Biochemist: Which surface of the target does the binder cover?

Structural biologist: A patch of helix, loop and strand on a polymerase beta nucleotidyltransferase domain-containing protein from Cyanophyceae, with hydrophobic side chains beside acidic ones. All structures and binding outcomes here are computed from modeled complexes, and none is measured.

Biochemist: The target sequence is: MQDKILTIAELRELSLQLLKKIPYLKMLVLFGSRATGNTNANSDWDFAVLCDEEKYNLYVQDHPLALFAIPGILGEIFKINSDNIDIIELNHCSELIAHFVARDGKVLYENQADEFEKFK

The starting minibinder, 93 residues long, is: SLEPAAEQLKEILASMPPEQEVGKFILEMKSNVVREGDGYRAVVIHRARPIGETKYVYEVELDAGLLTEKEIYEYAREVIIKRRELIRKLKRQ

In silico complex, binder last:
């Protein structure tokens, strides 16, 4: 089954549910072809996540697979195929990837209104 | 403990479609995770065949045998990583 095409506004609305499933999430950013609009139904979904390190360190003690579970969580919430989802963790990414996220990214979720601006 | 680890593995496997198109292929996933004594037995198979054909041309079988708690987490990571590697390969074909 091909992924549904969702607008940025729809993704932002759905992203309001994320904190219940990913309580350590500070920011979620869509980047890559889906953020720039150069897509088709089979295009990958490139998401970048920024985590609260203290909350993550506590959470992972009981959930060692936490970061590995994120594609499934996003797939369920956005109604997209989780196998087409790539996750980049901004806490530990290359400068090149950070550049692409800053340049092309569309913020979907922030725990504070200026998280993406601070990232840039 | 063993039960929370097994539940986390099952949740991850449930998030994986049992069948889907990836590039020019049909990717299938089969799994069996069952309690056995003081541990769990797990088998996950990722396999792929060209669309419209019945013969599988790629297969990754992850048969863990009997797993303790720590081994369940290590196994789950391997299942996810091997699935991602296979999907990437299929998309490049």

Trial 1 puts lysine in place of the binder's Pro17, a loop residue grazing target Asn81 and Asp83. Would binding suffer?

Structural biologist: No, it is predicted to improve. Lys17 rests against target Asn81, and its charge may suit the acidic surroundings. This variant becomes the baseline.

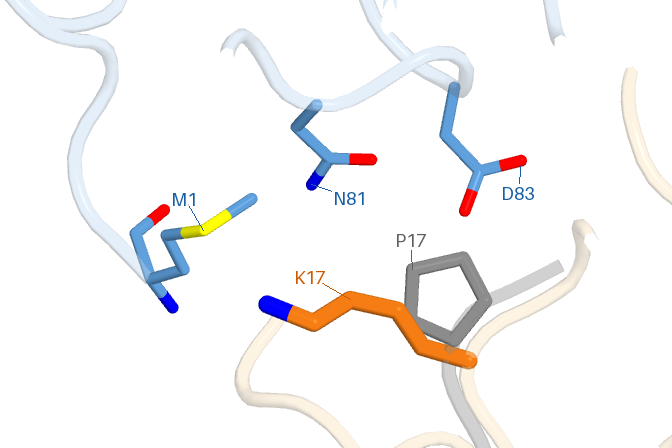
Lysine in place of Pro17 near target Asn81 and Asp83, with the old side chain gray, the new one orange and target residues blue. Dashes in these pictures mark polar contacts in a single prediction; the text goes by what most predictions agree on, which may be fewer bonds.

Biochemist: Trial 2 has glutamate in place of Gln8 and phenylalanine in place of Lys17. Gln8, in the binder's first helix, touches target His63 and hydrogen-bonds to the backbone of target Asp62, while Lys17 meets target Asn81. Should I expect a change?

Structural biologist: Yes, predicted binding is far worse, and no reliable complex emerges. Glutamate cannot donate glutamine's hydrogen bond, though either replacement could be responsible.

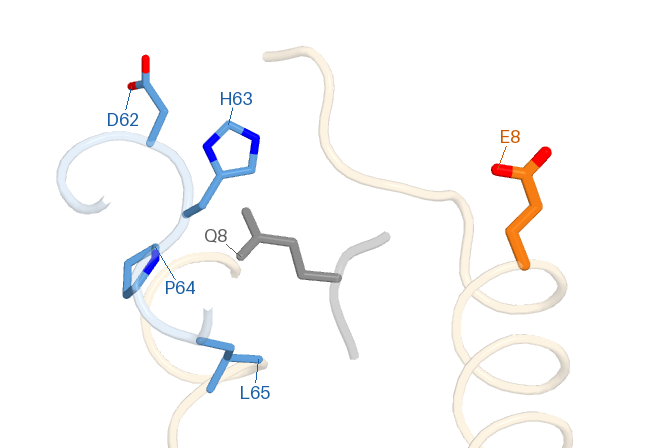
Glutamate in place of Gln8, superposed on the earlier pose, beside target Asp62, His63, Pro64 and Leu65.

Biochemist: Trial 3 puts arginine in place of Leu67, in a binder loop with no stable target contact. Does stronger binding result?

Structural biologist: Yes, much stronger in the prediction, so this becomes the baseline. Arg67 makes no lasting contact either, but the interface shifts. Binder Gln8 gains packing and a backbone hydrogen bond with target Leu65, and binder Ile12 reaches target Phe68, while the second helix gives up some contacts with target Pro64 and Leu65. The effect is presumably indirect.

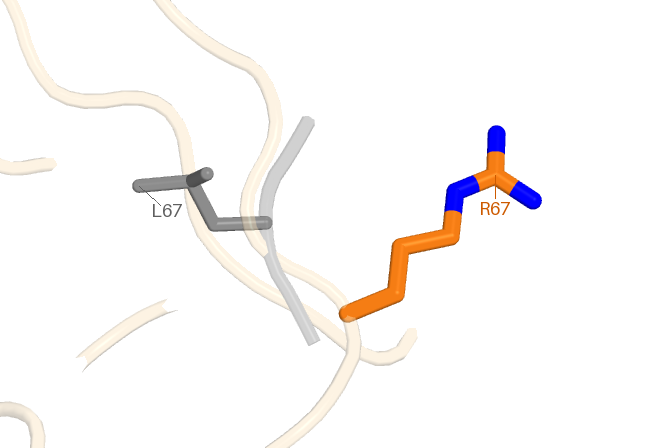
Arginine in place of Leu67, with the old binder superposed and no target residue close enough to draw.

Biochemist: Trial 4 puts lysine in place of the first helix's Ser15, which brushes target Gly72 and Ser82. Does that do anything?

Structural biologist: Yes, it weakens predicted binding, so the baseline stays. Lys15 lies against target Gly72 and forms a salt bridge with target Glu76. Those contacts don't explain the loss.

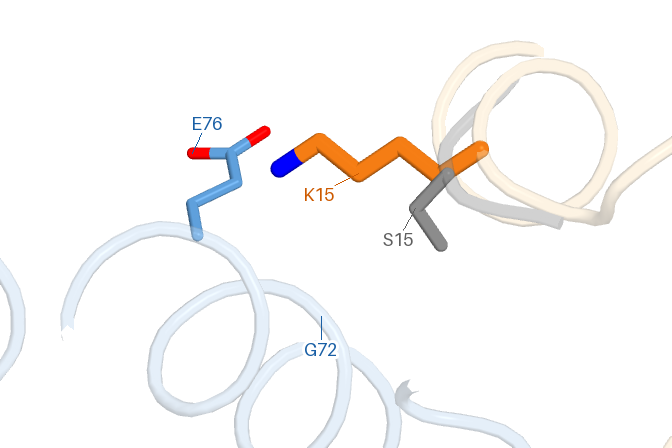
Lysine in place of Ser15, with target Gly72 and Glu76.

Biochemist: Trial 5 has valine in place of Ile45, on a binder strand without steady target contact. What is the consequence?

Structural biologist: Essentially none for predicted binding, and Ile45 stays. Valine also stays clear of the target. Binder Gln8 loses its hydrogen bond to target Asp62, apparently at little cost.

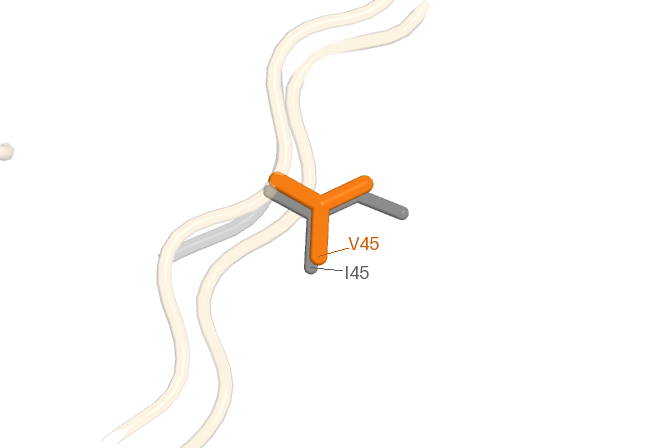
Valine in place of Ile45, with no target residue close enough to draw.

Biochemist: In trial 6, serine goes in place of Ala14, a first-helix residue with no lasting target contact. Would binding suffer?

Structural biologist: Yes, badly, by the prediction. Ser14 doesn't engage the target, and binder Ile12 loses target Ala69, although binder Arg88 and Lys91 gain salt bridges to target Asp86 and Asp44. Serine favors helices less than alanine does, which may matter.

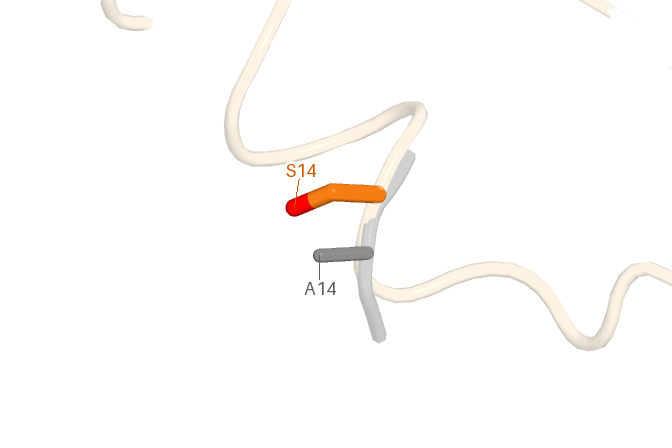
Serine in place of Ala14, with no target residue close enough to draw.

Biochemist: Trial 7 puts glutamate in place of Tyr73 and phenylalanine in place of Arg83, both in the binder's second helix. The tyrosine lies against target Leu65 and Phe68, and the arginine pairs with target Asp83. Is binding left intact?

Structural biologist: No, it is predicted to be far worse, with no dependable placement. Charge at a hydrophobic patch and a lost salt bridge could both hurt.

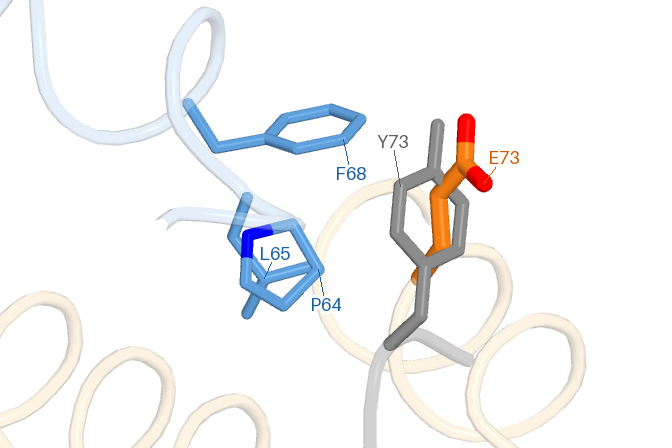
Glutamate in place of Tyr73, with target Pro64, Leu65 and Phe68.

Biochemist: Trial 8 has lysine in place of Arg83, the partner of target Asp83, and arginine in place of Lys91, which skims target Asp44 and Asn84 from the same helix. Does this beat the baseline?

Structural biologist: No, predicted binding weakens sharply, and the pose is uncertain. Both charges are preserved, so reach or hydrogen-bond geometry may matter at one or both positions.

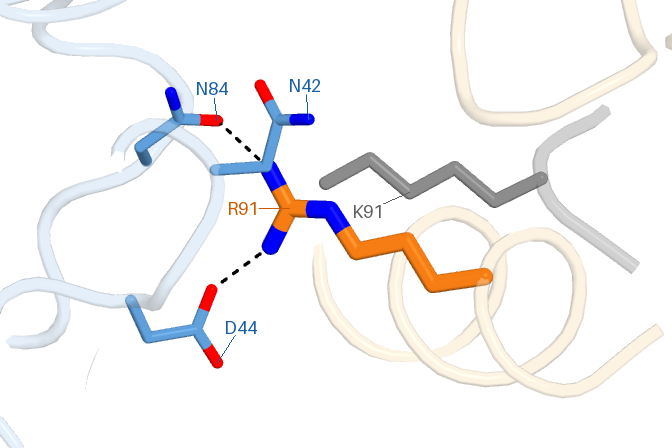
Arginine in place of Lys91, with target Asn42, Asp44 and Asn84.

Biochemist: Trial 9 puts valine in place of Leu9, which grazes target Leu65 from the first helix, and tryptophan in place of Ile80, which meets target Phe68 from the second. Any effect?

Structural biologist: Yes, a large predicted weakening, without a trustworthy complex. Tryptophan might crowd the interface, but the valine could equally be responsible.

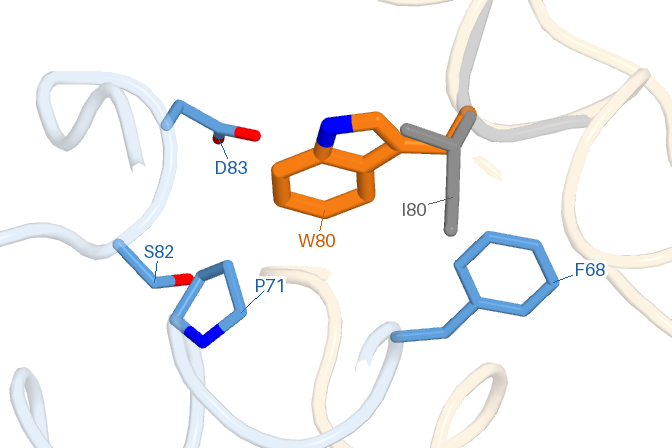
Tryptophan in place of Ile80, superposed on the earlier pose, near target Phe68, Pro71, Ser82 and Asp83.

Biochemist: Trial 10 has valine in place of Ile87, a second-helix residue lying against target Asp83. What follows?

Structural biologist: Predicted binding becomes much weaker. Val87 has no steady target contact, and binder Ile12 loses target Ala69, while binder Arg88 and Lys91 gain salt bridges. Valine is probably too short.

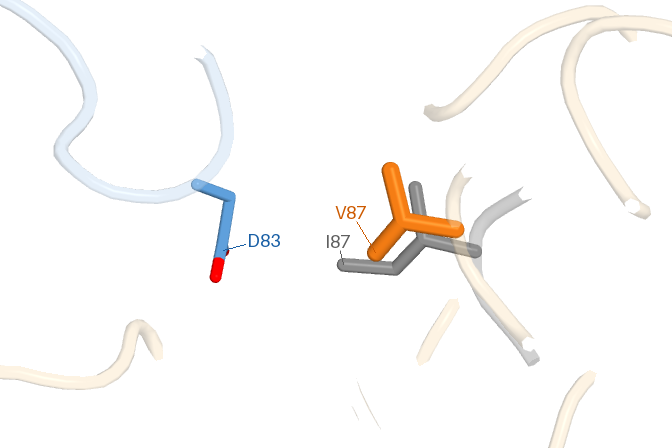
Valine in place of Ile87, with target Asp83.

Biochemist: Trial 11 puts methionine in place of Leu9, which lightly touches target Leu65. Would binding suffer?

Structural biologist: Yes, greatly, in the model. Met9 makes no stable target contact, and binder Tyr73 trades target Phe68 for target Pro64, among other shifts. Leucine's shape may help seat the helices.

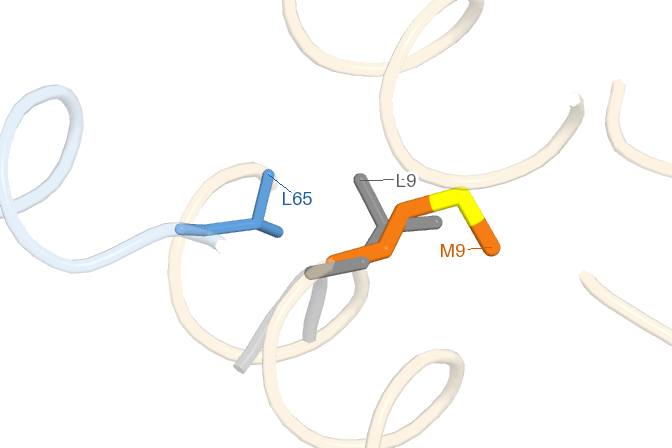
Methionine in place of Leu9, with target Leu65.

Biochemist: Trial 12 has methionine in place of Lys17, which rests on target Asn81, and threonine in place of the second helix's Ile72, which brushes target Leu65. Should I expect a change?

Structural biologist: Yes, a steep predicted decline, with no credible pose. Losing charge or hydrophobic bulk could each contribute.

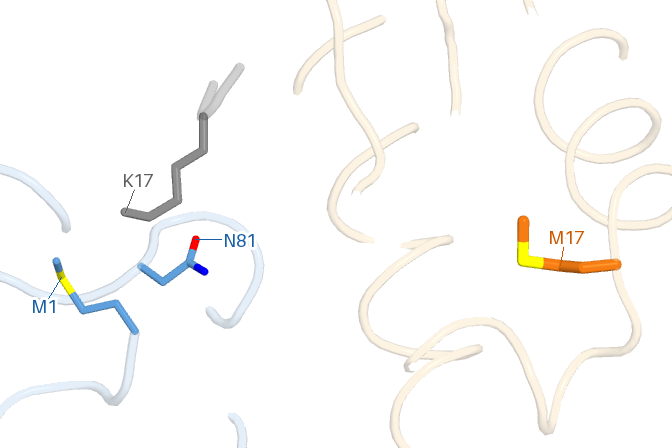
Methionine in place of Lys17, superposed on the earlier pose, near target Met1 and Asn81.

Biochemist: Trial 13 puts glutamine in place of Arg84. From the second helix, that arginine forms a salt bridge with target Asp86 and hydrogen-bonds to the backbone of target Ile85. Is binding stronger?

Structural biologist: No, it is predicted to weaken. Gln84 only grazes target Asp83, and binder Gln8 loses its bond to target Asp62. The shorter, neutral side chain cannot supply the salt bridge, which likely explains the drop.

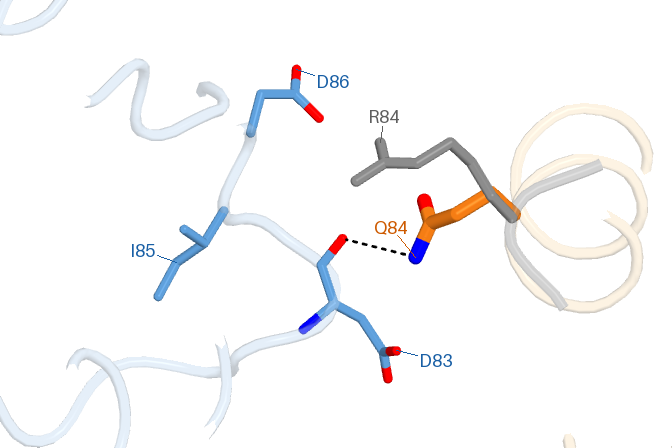
Glutamine in place of Arg84, with target Asp83, Ile85 and Asp86.

Biochemist: Trial 14 has only valine in place of Leu9, at the edge of target Leu65. Does it do anything?

Structural biologist: Yes, it greatly weakens predicted binding. Val9 still brushes that leucine, but the contacts binder Gln8 and Ile12 gained in trial 3 disappear. Since methionine also fares poorly, hydrophobicity alone seems insufficient here. Trial 9's loss may also owe little to its tryptophan.

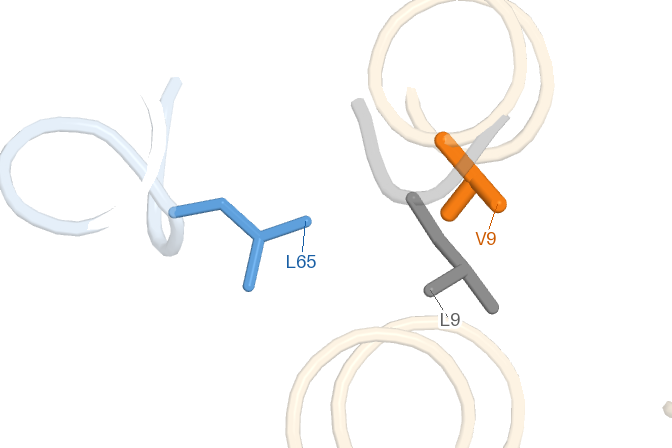
Valine in place of Leu9, with target Leu65.

Biochemist: Trial 15 puts serine in place of the first helix's Ala5, which skims target Pro64 and Leu65, and asparagine in place of Ile87, which leans on target Asp83. What is the consequence?

Structural biologist: Predicted binding becomes far weaker, and the placement is unreliable. Both replacements are more polar and less suited to helices, and their effects can't be separated.

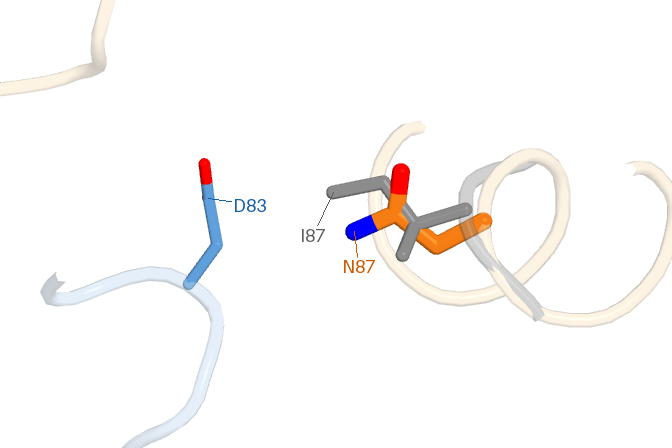
Asparagine in place of Ile87, superposed on the earlier pose, beside target Asp83.

Biochemist: Trial 16 has valine in place of Ile12, which contacts target Leu65, Phe68 and Ala69, and tyrosine in place of the second helix's Arg77, which lies along target Phe68. Would binding suffer?

Structural biologist: Yes, severely in the prediction, with no convincing complex. Either replacement could spoil the fit around that phenylalanine.

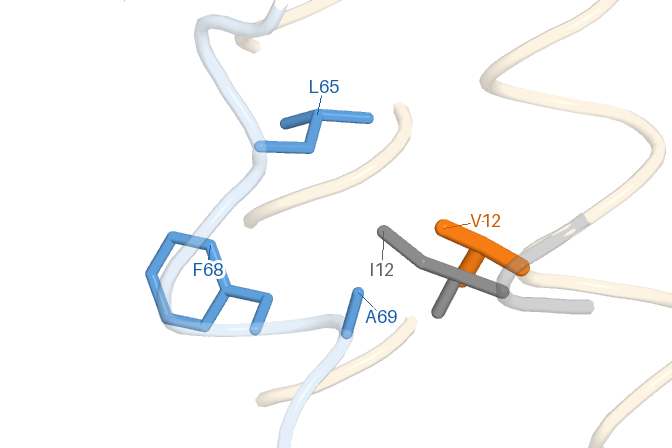
Valine in place of Ile12, with target Leu65, Phe68 and Ala69.

Biochemist: Trial 17 puts valine in place of Ala6, a first-helix residue without steady target contact, and lysine in place of Ser15, which brushes target Gly72 and Ser82. Intact or changed?

Structural biologist: Changed for the better in the prediction, and both replacements are kept. Lys15 again meets target Gly72 and pairs with target Glu76, while binder Ile12 loses target Ala69. Lysine alone was unfavorable, so Val6 makes the difference in this pairing. It has no stable target contact, so the interface doesn't reveal why.

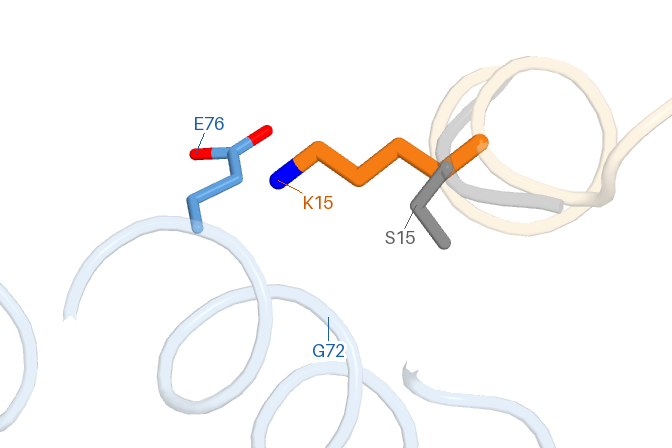
Lysine in place of Ser15, with target Gly72 and Glu76.

Biochemist: Which design is best overall?

Structural biologist: That one, carrying Val6, Lys15, Lys17 and Arg67. It is predicted to bind far better than the starting design, with a confidently modeled interface. Its sequence is: SLEPAVEQLKEILAKMKPEQEVGKFILEMKSNVVREGDGYRAVVIHRARPIGETKYVYEVELDAGLRTEKEIYEYAREVIIKRRELIRKLKRQ

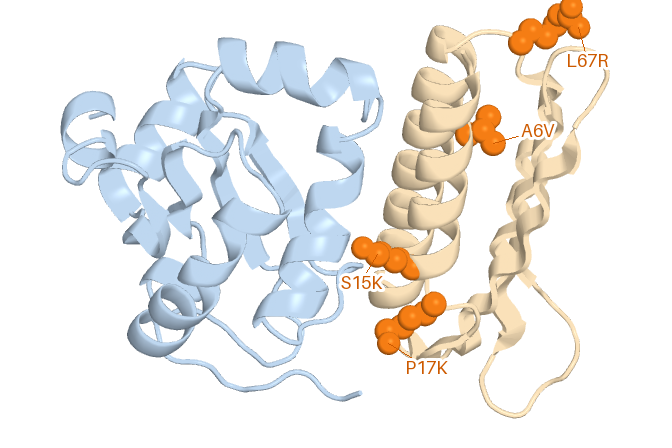
The final complex, target pale blue and binder pale orange, with side chains that differ from the start as orange spheres.

Biochemist: So what does this target want?

Structural biologist: The predictions favor close packing around target Leu65 and Phe68, supplied by binder Ile12, Tyr73, Ala76, Ile80 and the long side chain of Arg77. Binder Gln8 adds hydrogen bonds to the neighboring backbone, and Gln20 to target Asn81 and Asp83.

Around that patch, they favor long, positive binder side chains: Arg83 facing target Asp83, Arg84 and Arg88 facing target Asp86, Lys91 facing target Asp44, and Lys17 beside target Asn81. Lys15 facing target Glu76 is favored in company with Val6. Away from the interface, arginine is preferred to leucine at binder position 67.

They argue against shortening binder Ile87, neutralizing Arg84, or making even modest replacements at Leu9 and Ala14. They also warn against trusting added salt bridges alone, since several designs gain them while predicted binding falls.